Changes to a helical minibinder against UPF0235 protein Helmi_20270

The starting design was a 76-residue minibinder that laid its first two helices against the strands and loops of the bacterial UPF0235 protein Helmi_20270, with some support from its third. All structures and outcomes here were computed, not measured.

Target sequence: MGWIQEQPGGSIRFRIRVQPRASKNEVCGLLDDALKVRLTAPPVDGEANAACLQFIAKTLGLSRSQVRLVAGETSRLKTLEVEGVSAEDLRKRFDI

Starting design: SYESMSFSELEQAILETHEQIMAEAKAKGDKELMAEAIQIENDLADELDDESLSSEQRFQAALKYMAKLLELAKKV

Structure prediction before any mutation:
């Protein structure tokens, strides 16, 4: 409930905390009301952000156009917005 | 004040302040200020990666780095 923010148009915003340079991409669960995500990519440039958004889209079963970066372009703490998925399905897909 | 915030609220404030500094530094062409703001975020993230920290220690780390960002913001 508190870690996701449902938007007026039906999209969902949530925060992720990125741990870069991991051995594989994986969702690690919630920590401090943010989703901890390990990524193989380096932490901060546009390619790393694109890889992050692609991984989130794949994990949620969404197209890349359904996931966008709202804030945190140069930060390991990022706010994402997704559309076309319910809060319940989102929790199920992230296994939380 | 920041001390009365939840950790989640404090992290959001940090992110917003970081982005404000980045936008203003970019408008001025101040690459050193941009690098300093990025380093503060990286240092916080590295400190928070320590899974042995208590909730209070994580909150104190966030307060410390928020103070650093606020000092940096005075340069804009």
């Amino acid at each position: 409930m508190g870690w996701i923010q449902e938007q007026p148009g039906g999209s969902i915003r949530f925060r992720i905390r990125v741990q870069p340079r991991a051995s594989k991409n994986e969702v690690c669960g919630l920590l401090d009301d943010a989703l901890k995500v390990r990524l193989t990519a380096p932490p901060v440039d546009g390619e790393a952000n694109a890889a992050c958004l692609q991984f989130i889209a794949k994990t949620l079963g969404l197209s890349r156009s359904q996931v966008r970066l709202v804030a945190g372009e140069t930060s390991r703490l990022k706010t994402l917005e997704v559309e076309g998925v319910s809060a319940e399905d989102l929790r199920k897909r992230f296994d939380i | 004040s920041y001390e009365s915030m939840s950790f989640s609220e404090l992290e959001q404030a940090i992110l917003e302040t970081h982005e404000q500094i980045m936008a203003e530094a970019k408008a001025k062409g101040d690459k050193e200020l941009m690098a300093e703001a990025i380093q503060i975020e990286n240092d916080l993230a590295d400190e928070l990666d320590d899974e042995s920290l208590s909730s209070e220690q994580r909150f104190q780390a966030a307060l410390k780095y928020m103070a650093k960002l606020l000092e940096l913001a005075k340069k804009v």

On the binder's first helix, Ser8 hydrogen-bonded to target Arg15, Glu11 formed a salt bridge with target Arg17, and Leu15 rested against target Ala71. Binder His18, Glu19 and Met22 met the target loop running from Gly72 to Arg76. The second helix reached the same loop, with binder Glu41 at target Ser75 and binder Ala45, Asp46 and Asp49 around target Arg76. On the third helix, Arg58 paired with target Asp32. Each mutant was made from, and compared with, the best design so far, called the template.

The first mutant combined Glu41His and Glu51Tyr, and predicted binding deteriorated sharply. Binder Glu41 had hydrogen-bonded to target Ser75, and Glu51, in a binder loop, had formed a salt bridge with target Lys36. The mutant had no reliable modelled pose. Replacing acids with rings may have weakened attraction to this basic surface, but neither change was tested alone.

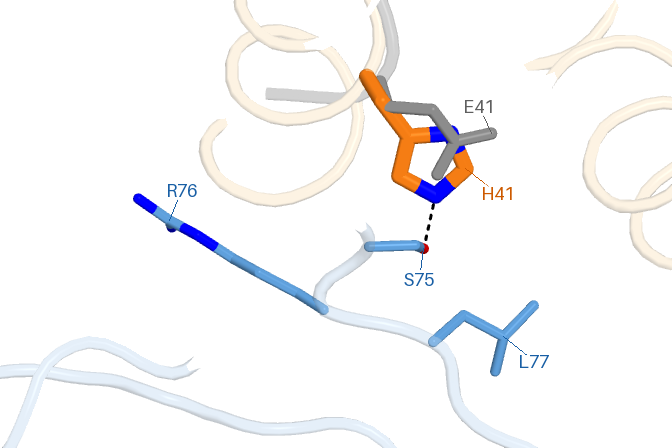
Glu41His beside target Ser75, Arg76 and Leu77, with the old side chain in gray, the new one in orange and target residues in blue. Dashes in these pictures mark polar contacts in a single prediction; some don't hold up in repeat predictions, and the text doesn't count them.

Applied to the template, Glu11Leu with Ser52Asn strongly disfavored predicted binding. Binder Glu11 had paired with target Arg17 while lying against target Leu77, whereas Ser52, in a binder loop, had made no steady contact. The mutant could not be placed with confidence. Leucine offered a nonpolar surface but no charge, making the loss of the salt bridge the likelier cause.

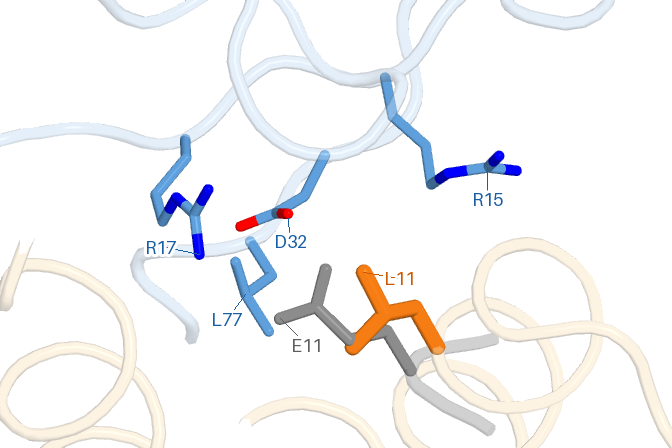
Glu11Leu near target Arg15, Arg17, Asp32 and Leu77.

Glu11Leu with Ala45Glu amounted to a large predicted setback. The acid facing target Arg17 was again removed, and the small second-helix alanine that had touched target Arg76 became a long, charged residue. No dependable pose emerged. A new acid near the target's arginines evidently did not rescue the design, although its own effect remained unknown.

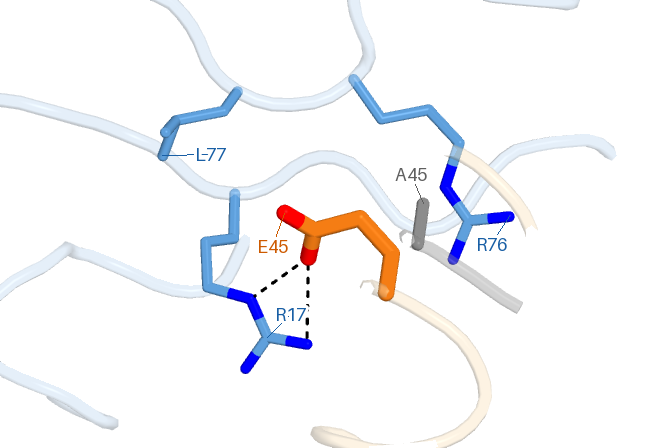
Ala45Glu near target Arg17, Arg76 and Leu77.

With Glu19Ile and Arg58Tyr, computed binding fell far below that of the template. Binder Glu19 had hydrogen-bonded to the backbone of target Gly72, which an isoleucine side chain cannot do. Binder Arg58 had touched target Leu31 and paired with target Asp32, though it also sat near the like charge of target Arg17. The lost polar contacts may have outweighed any relief of repulsion, but the pose was too uncertain to tell.

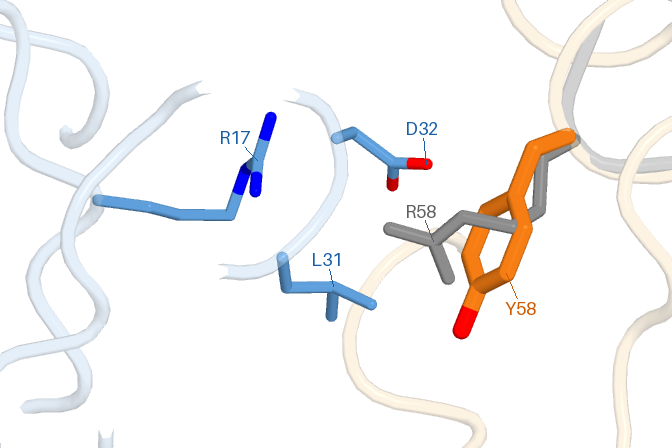
Arg58Tyr, laid onto the earlier design's pose, near target Arg17, Leu31 and Asp32.

Introducing Glu41Asp and Ser55Lys strongly favored predicted binding. The shorter acid kept its hydrogen bond to target Ser75 and added one to the backbone of target Arg76. Binder His18 gained a hydrogen bond to the backbone of target Thr74, binder Asn42 gained one to target Arg76, and binder Arg58 no longer sat close to target Arg17. Lys55, on the third helix, only grazed target Asp32. A closer fit to the target loop therefore seemed the likelier explanation, though the changes were not separated. Both entered the template.

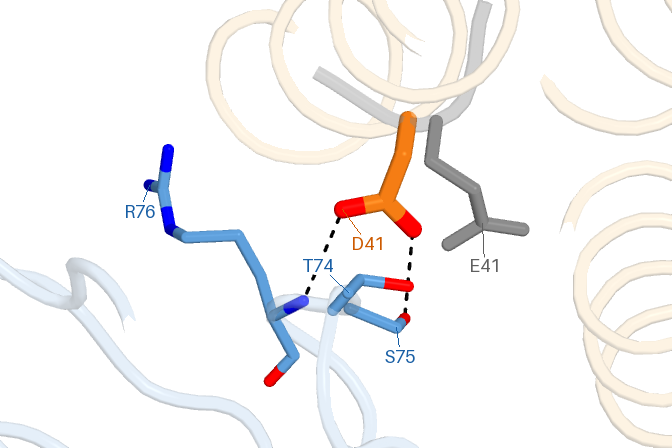
Glu41Asp beside target Thr74, Ser75 and Arg76.

Leu15Ile, made alone, was a large predicted setback. In this template, binder Leu15 lay against target Leu77, and isoleucine touched both that residue and target Ala71. Binder Asp49 also gained a salt bridge with target Lys36, and binder Arg58 a contact with target Leu31. These added contacts did not explain the decline.

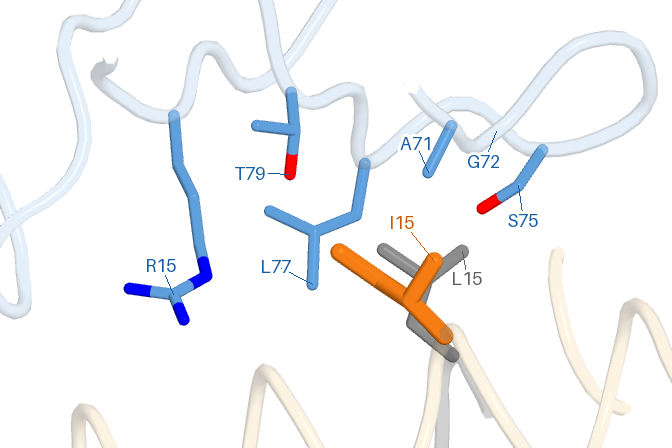
Leu15Ile among target Arg15, Ala71, Leu77 and Thr79.

For Ala45Asp with Asp49Ser, modelled binding deteriorated greatly relative to the template. Both second-helix positions had faced target Arg76, the alanine through packing and the aspartate through a salt bridge, and the aspartate had also touched target Gln19. The mutant found no convincing placement. In effect an acid had moved one helical turn, perhaps to a spot too confined for it.

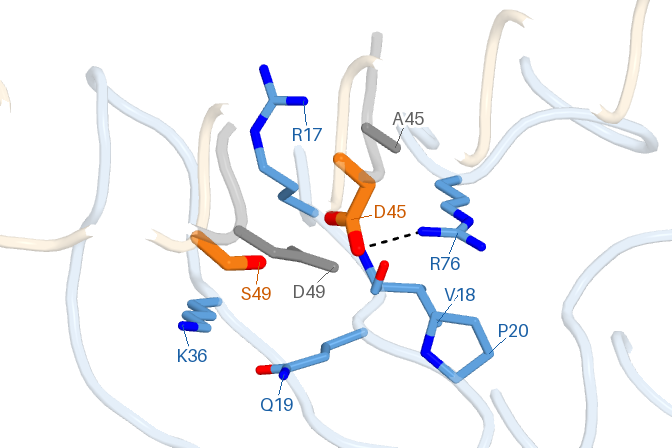
Ala45Asp and Asp49Ser near target Arg17, Gln19, Lys36 and Arg76.

Applied together, Leu15Ile and Asp41Met favored predicted binding, and both were carried forward. Binder Met41 gave up the hydrogen bonds to the target loop and settled against target Leu77, as did binder Leu44. Binder Ile15 touched target Arg15, Ala71 and Leu77, and binder Gln12 gained a hydrogen bond to target Thr79, while the recently gained bonds from binder His18 and Asn42 disappeared. Since Leu15Ile alone had done badly, methionine made the difference in this background, plausibly by completing a nonpolar cluster around target Leu77.

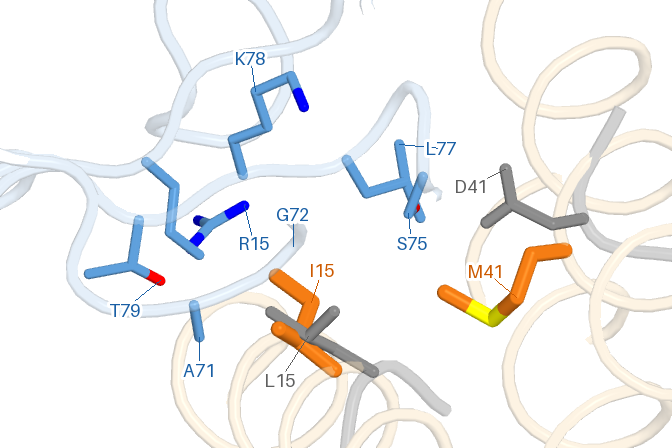
Leu15Ile and Asp41Met near target Arg15, Ala71, Ser75, Leu77 and Thr79.

The predicted result for Ile15Leu with Leu44Met was a setback. The restored leucine touched target Ala71, Leu77 and Lys78, but binder Met44 hardly reached target Leu77, and binder Met41 lost contact with it. Hydrogen bonds from binder Gln12 and His18 also went. The nonpolar cluster appeared to have loosened, though either change could have been responsible.

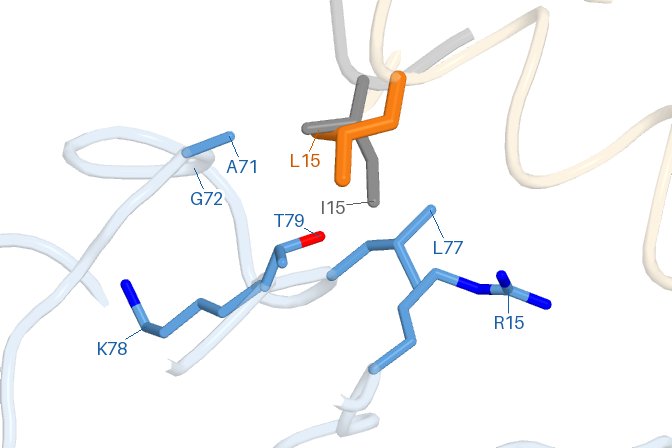
Ile15Leu near target Arg15, Ala71, Leu77 and Lys78.

The next mutant carried Met41Leu and Leu48Asp, and expected binding dropped steeply. Both original side chains had reached from the second helix to target Leu77, and binder Leu48 had also lain along target Arg17. No trustworthy pose was obtained. Burying a carboxylate beside a leucine would be costly even with an arginine nearby, although the change at binder position 41 may also have contributed.

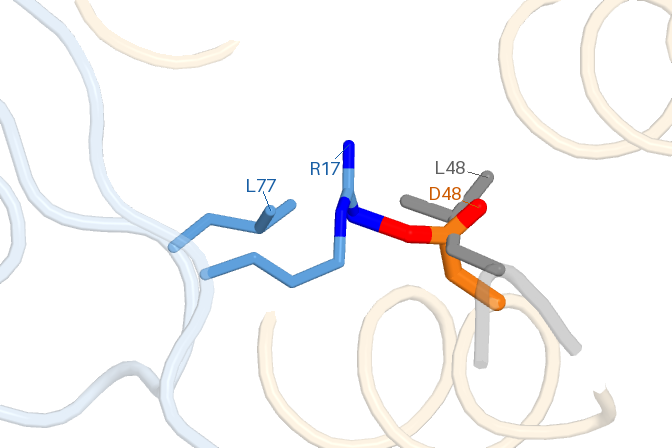
Leu48Asp beside target Arg17 and Leu77.

Applied to the template, Ser4Asp was about neutral for predicted binding and was not kept. Neither serine nor aspartate at this binder loop position made steady contact with the target. Extra negative charge away from the interface seemed to offer little.

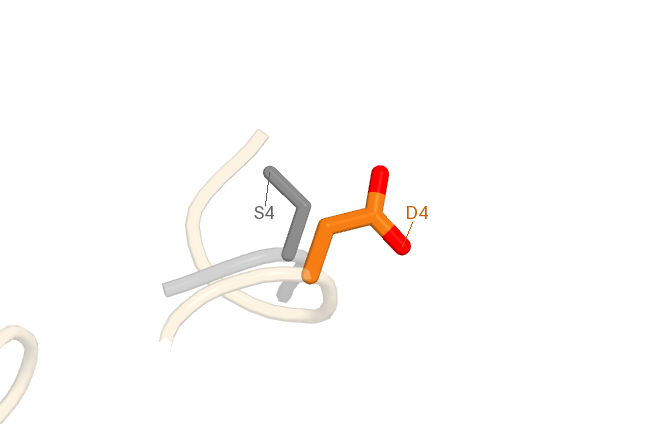
Ser4Asp, with no target residue close enough to be drawn.

Glu19Arg with Asp46Pro proved a large computed setback, leaving the binder without a credible pose. Binder Glu19 had touched target Ala71 and bonded to the backbone of target Gly72, while binder Asp46 had paired with target Arg76. Arginine reversed the charge at the first site, and proline both removed an acid and risked distorting the second helix. Either might have been enough.

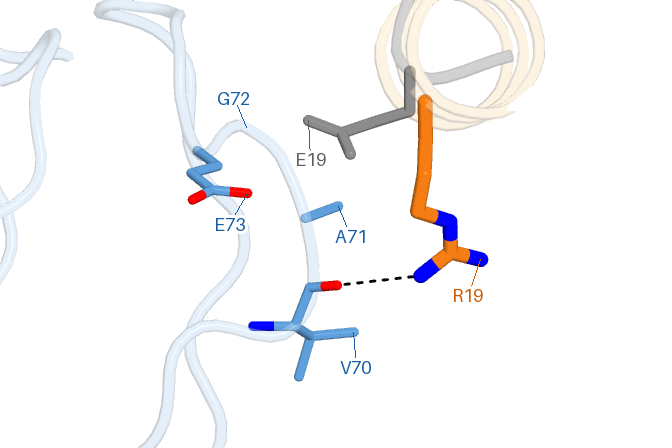
Glu19Arg near target Val70, Ala71, Gly72 and Glu73.

With Glu19Asp alone, predicted binding improved, and the change joined the template. Aspartate preserved the contact with target Ala71 and the hydrogen bond to the backbone of target Gly72, while binder His18 switched from hydrogen bonding with target Thr74 to resting against it. The contacts gave no clear reason for the gain, though a shorter side chain may have made the same bond with less flexibility to lose.

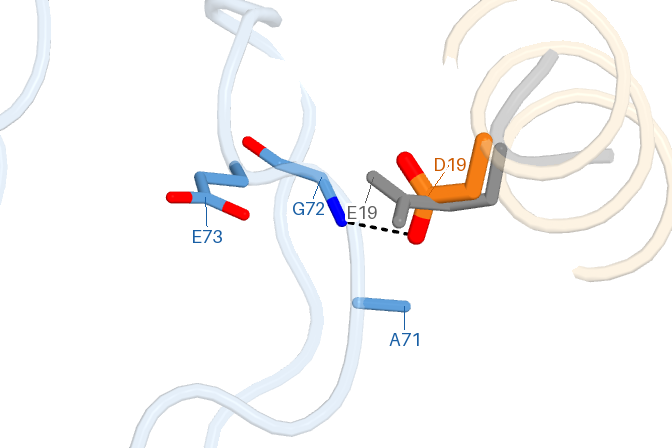
Glu19Asp beside target Ala71, Gly72 and Glu73.

Adding Asp46Ser and Arg58Lys disfavored modelled binding. Serine only brushed target Arg76, where aspartate had formed a salt bridge. Lysine kept the pairing with target Asp32 and stayed near target Arg17, but lost the contact with target Leu31. Binder His18 also left target Thr74. New contacts, including a salt bridge from binder Asp49 to target Lys36, apparently did not compensate.

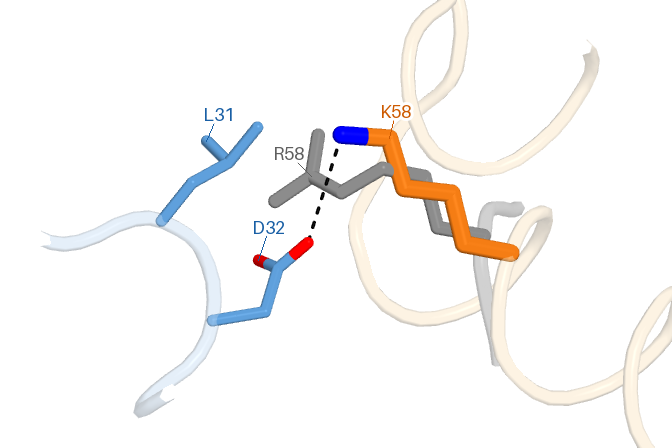
Arg58Lys beside target Leu31 and Asp32.

Ile15Tyr with Met22Gln came out as a large predicted setback. On the first helix, Ile15 had fitted against target Ala71, Leu77 and Lys78, and binder Met22 against target Thr74. The mutant's placement was uncertain. Tyrosine may have been too bulky for its site, and glutamine too polar to stand in for methionine.

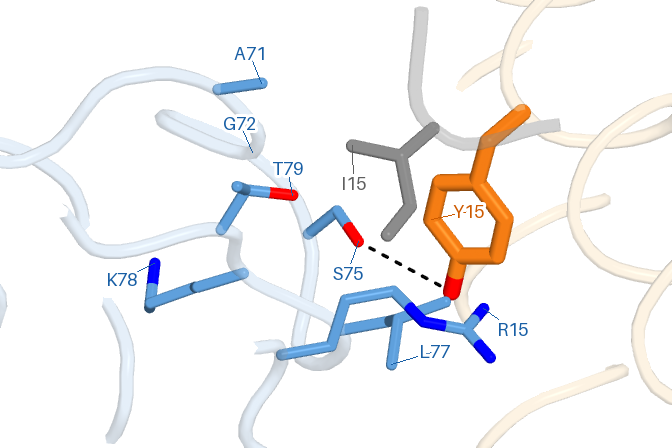
Ile15Tyr among target Arg15, Ala71, Leu77 and Lys78.

With Leu44Phe and Ala45Leu, predicted binding deteriorated severely. Binder Leu45 reached target Leu77 as well as Arg76, but binder Phe44 scarcely met target Leu77, and binder Met41 lost it. Binder Ile15 and His18 also parted from target Lys78 and Thr74, respectively. The added bulk on the second helix probably disturbed a close fit.

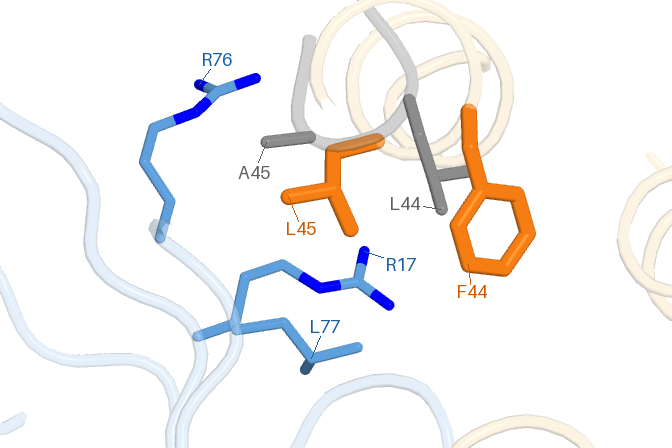
Ala45Leu and Leu44Phe near target Arg17, Arg76 and Leu77.

The best design overall was the template produced by Glu19Asp. It differed from the start by Leu15Ile, Glu19Asp, Glu41Met and Ser55Lys, and had a confidently modelled interface and far better predicted binding.

Final design: SYESMSFSELEQAIIETHDQIMAEAKAKGDKELMAEAIQIMNDLADELDDESLSKEQRFQAALKYMAKLLELAKKV

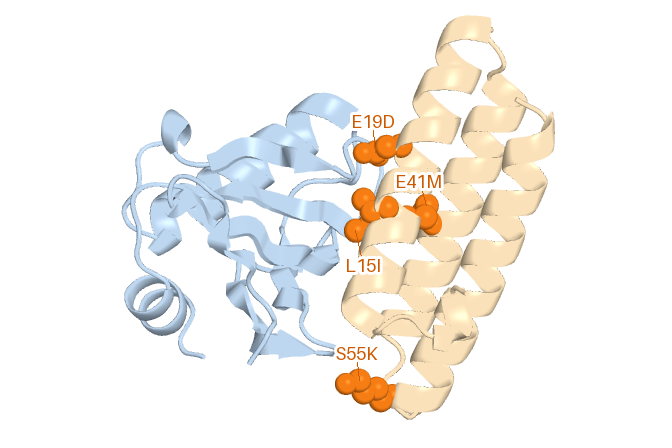
The whole final complex, with the target in pale blue, the binder in pale orange and the side chains that differ from the start as orange spheres.

The predictions favored a binder that surrounded target Leu77 with medium-sized nonpolar side chains, here Ile15, Met41, Leu44 and Leu48, with a small Ala45 alongside. These positions were best judged together, since isoleucine at binder position 15 did badly beside Asp41 and well beside Met41.

Around that patch, the favored design matched the target's charges, with binder Glu11 facing target Arg15 and Arg17, binder Asp46 facing target Arg76, and binder Arg58 facing target Asp32. A short acid at binder position 19 suited the backbone of target Gly72, while binder His18 and Met22 covered target Thr74.

The predictions disfavored mutants that removed those charge pairs, put acids at binder positions 45 or 48, placed aromatic rings at 15 or 44, or introduced proline into the second helix. Those warnings all came from paired changes, so they argued more firmly for preserving a snug nonpolar center and its charged rim than against any single substitution.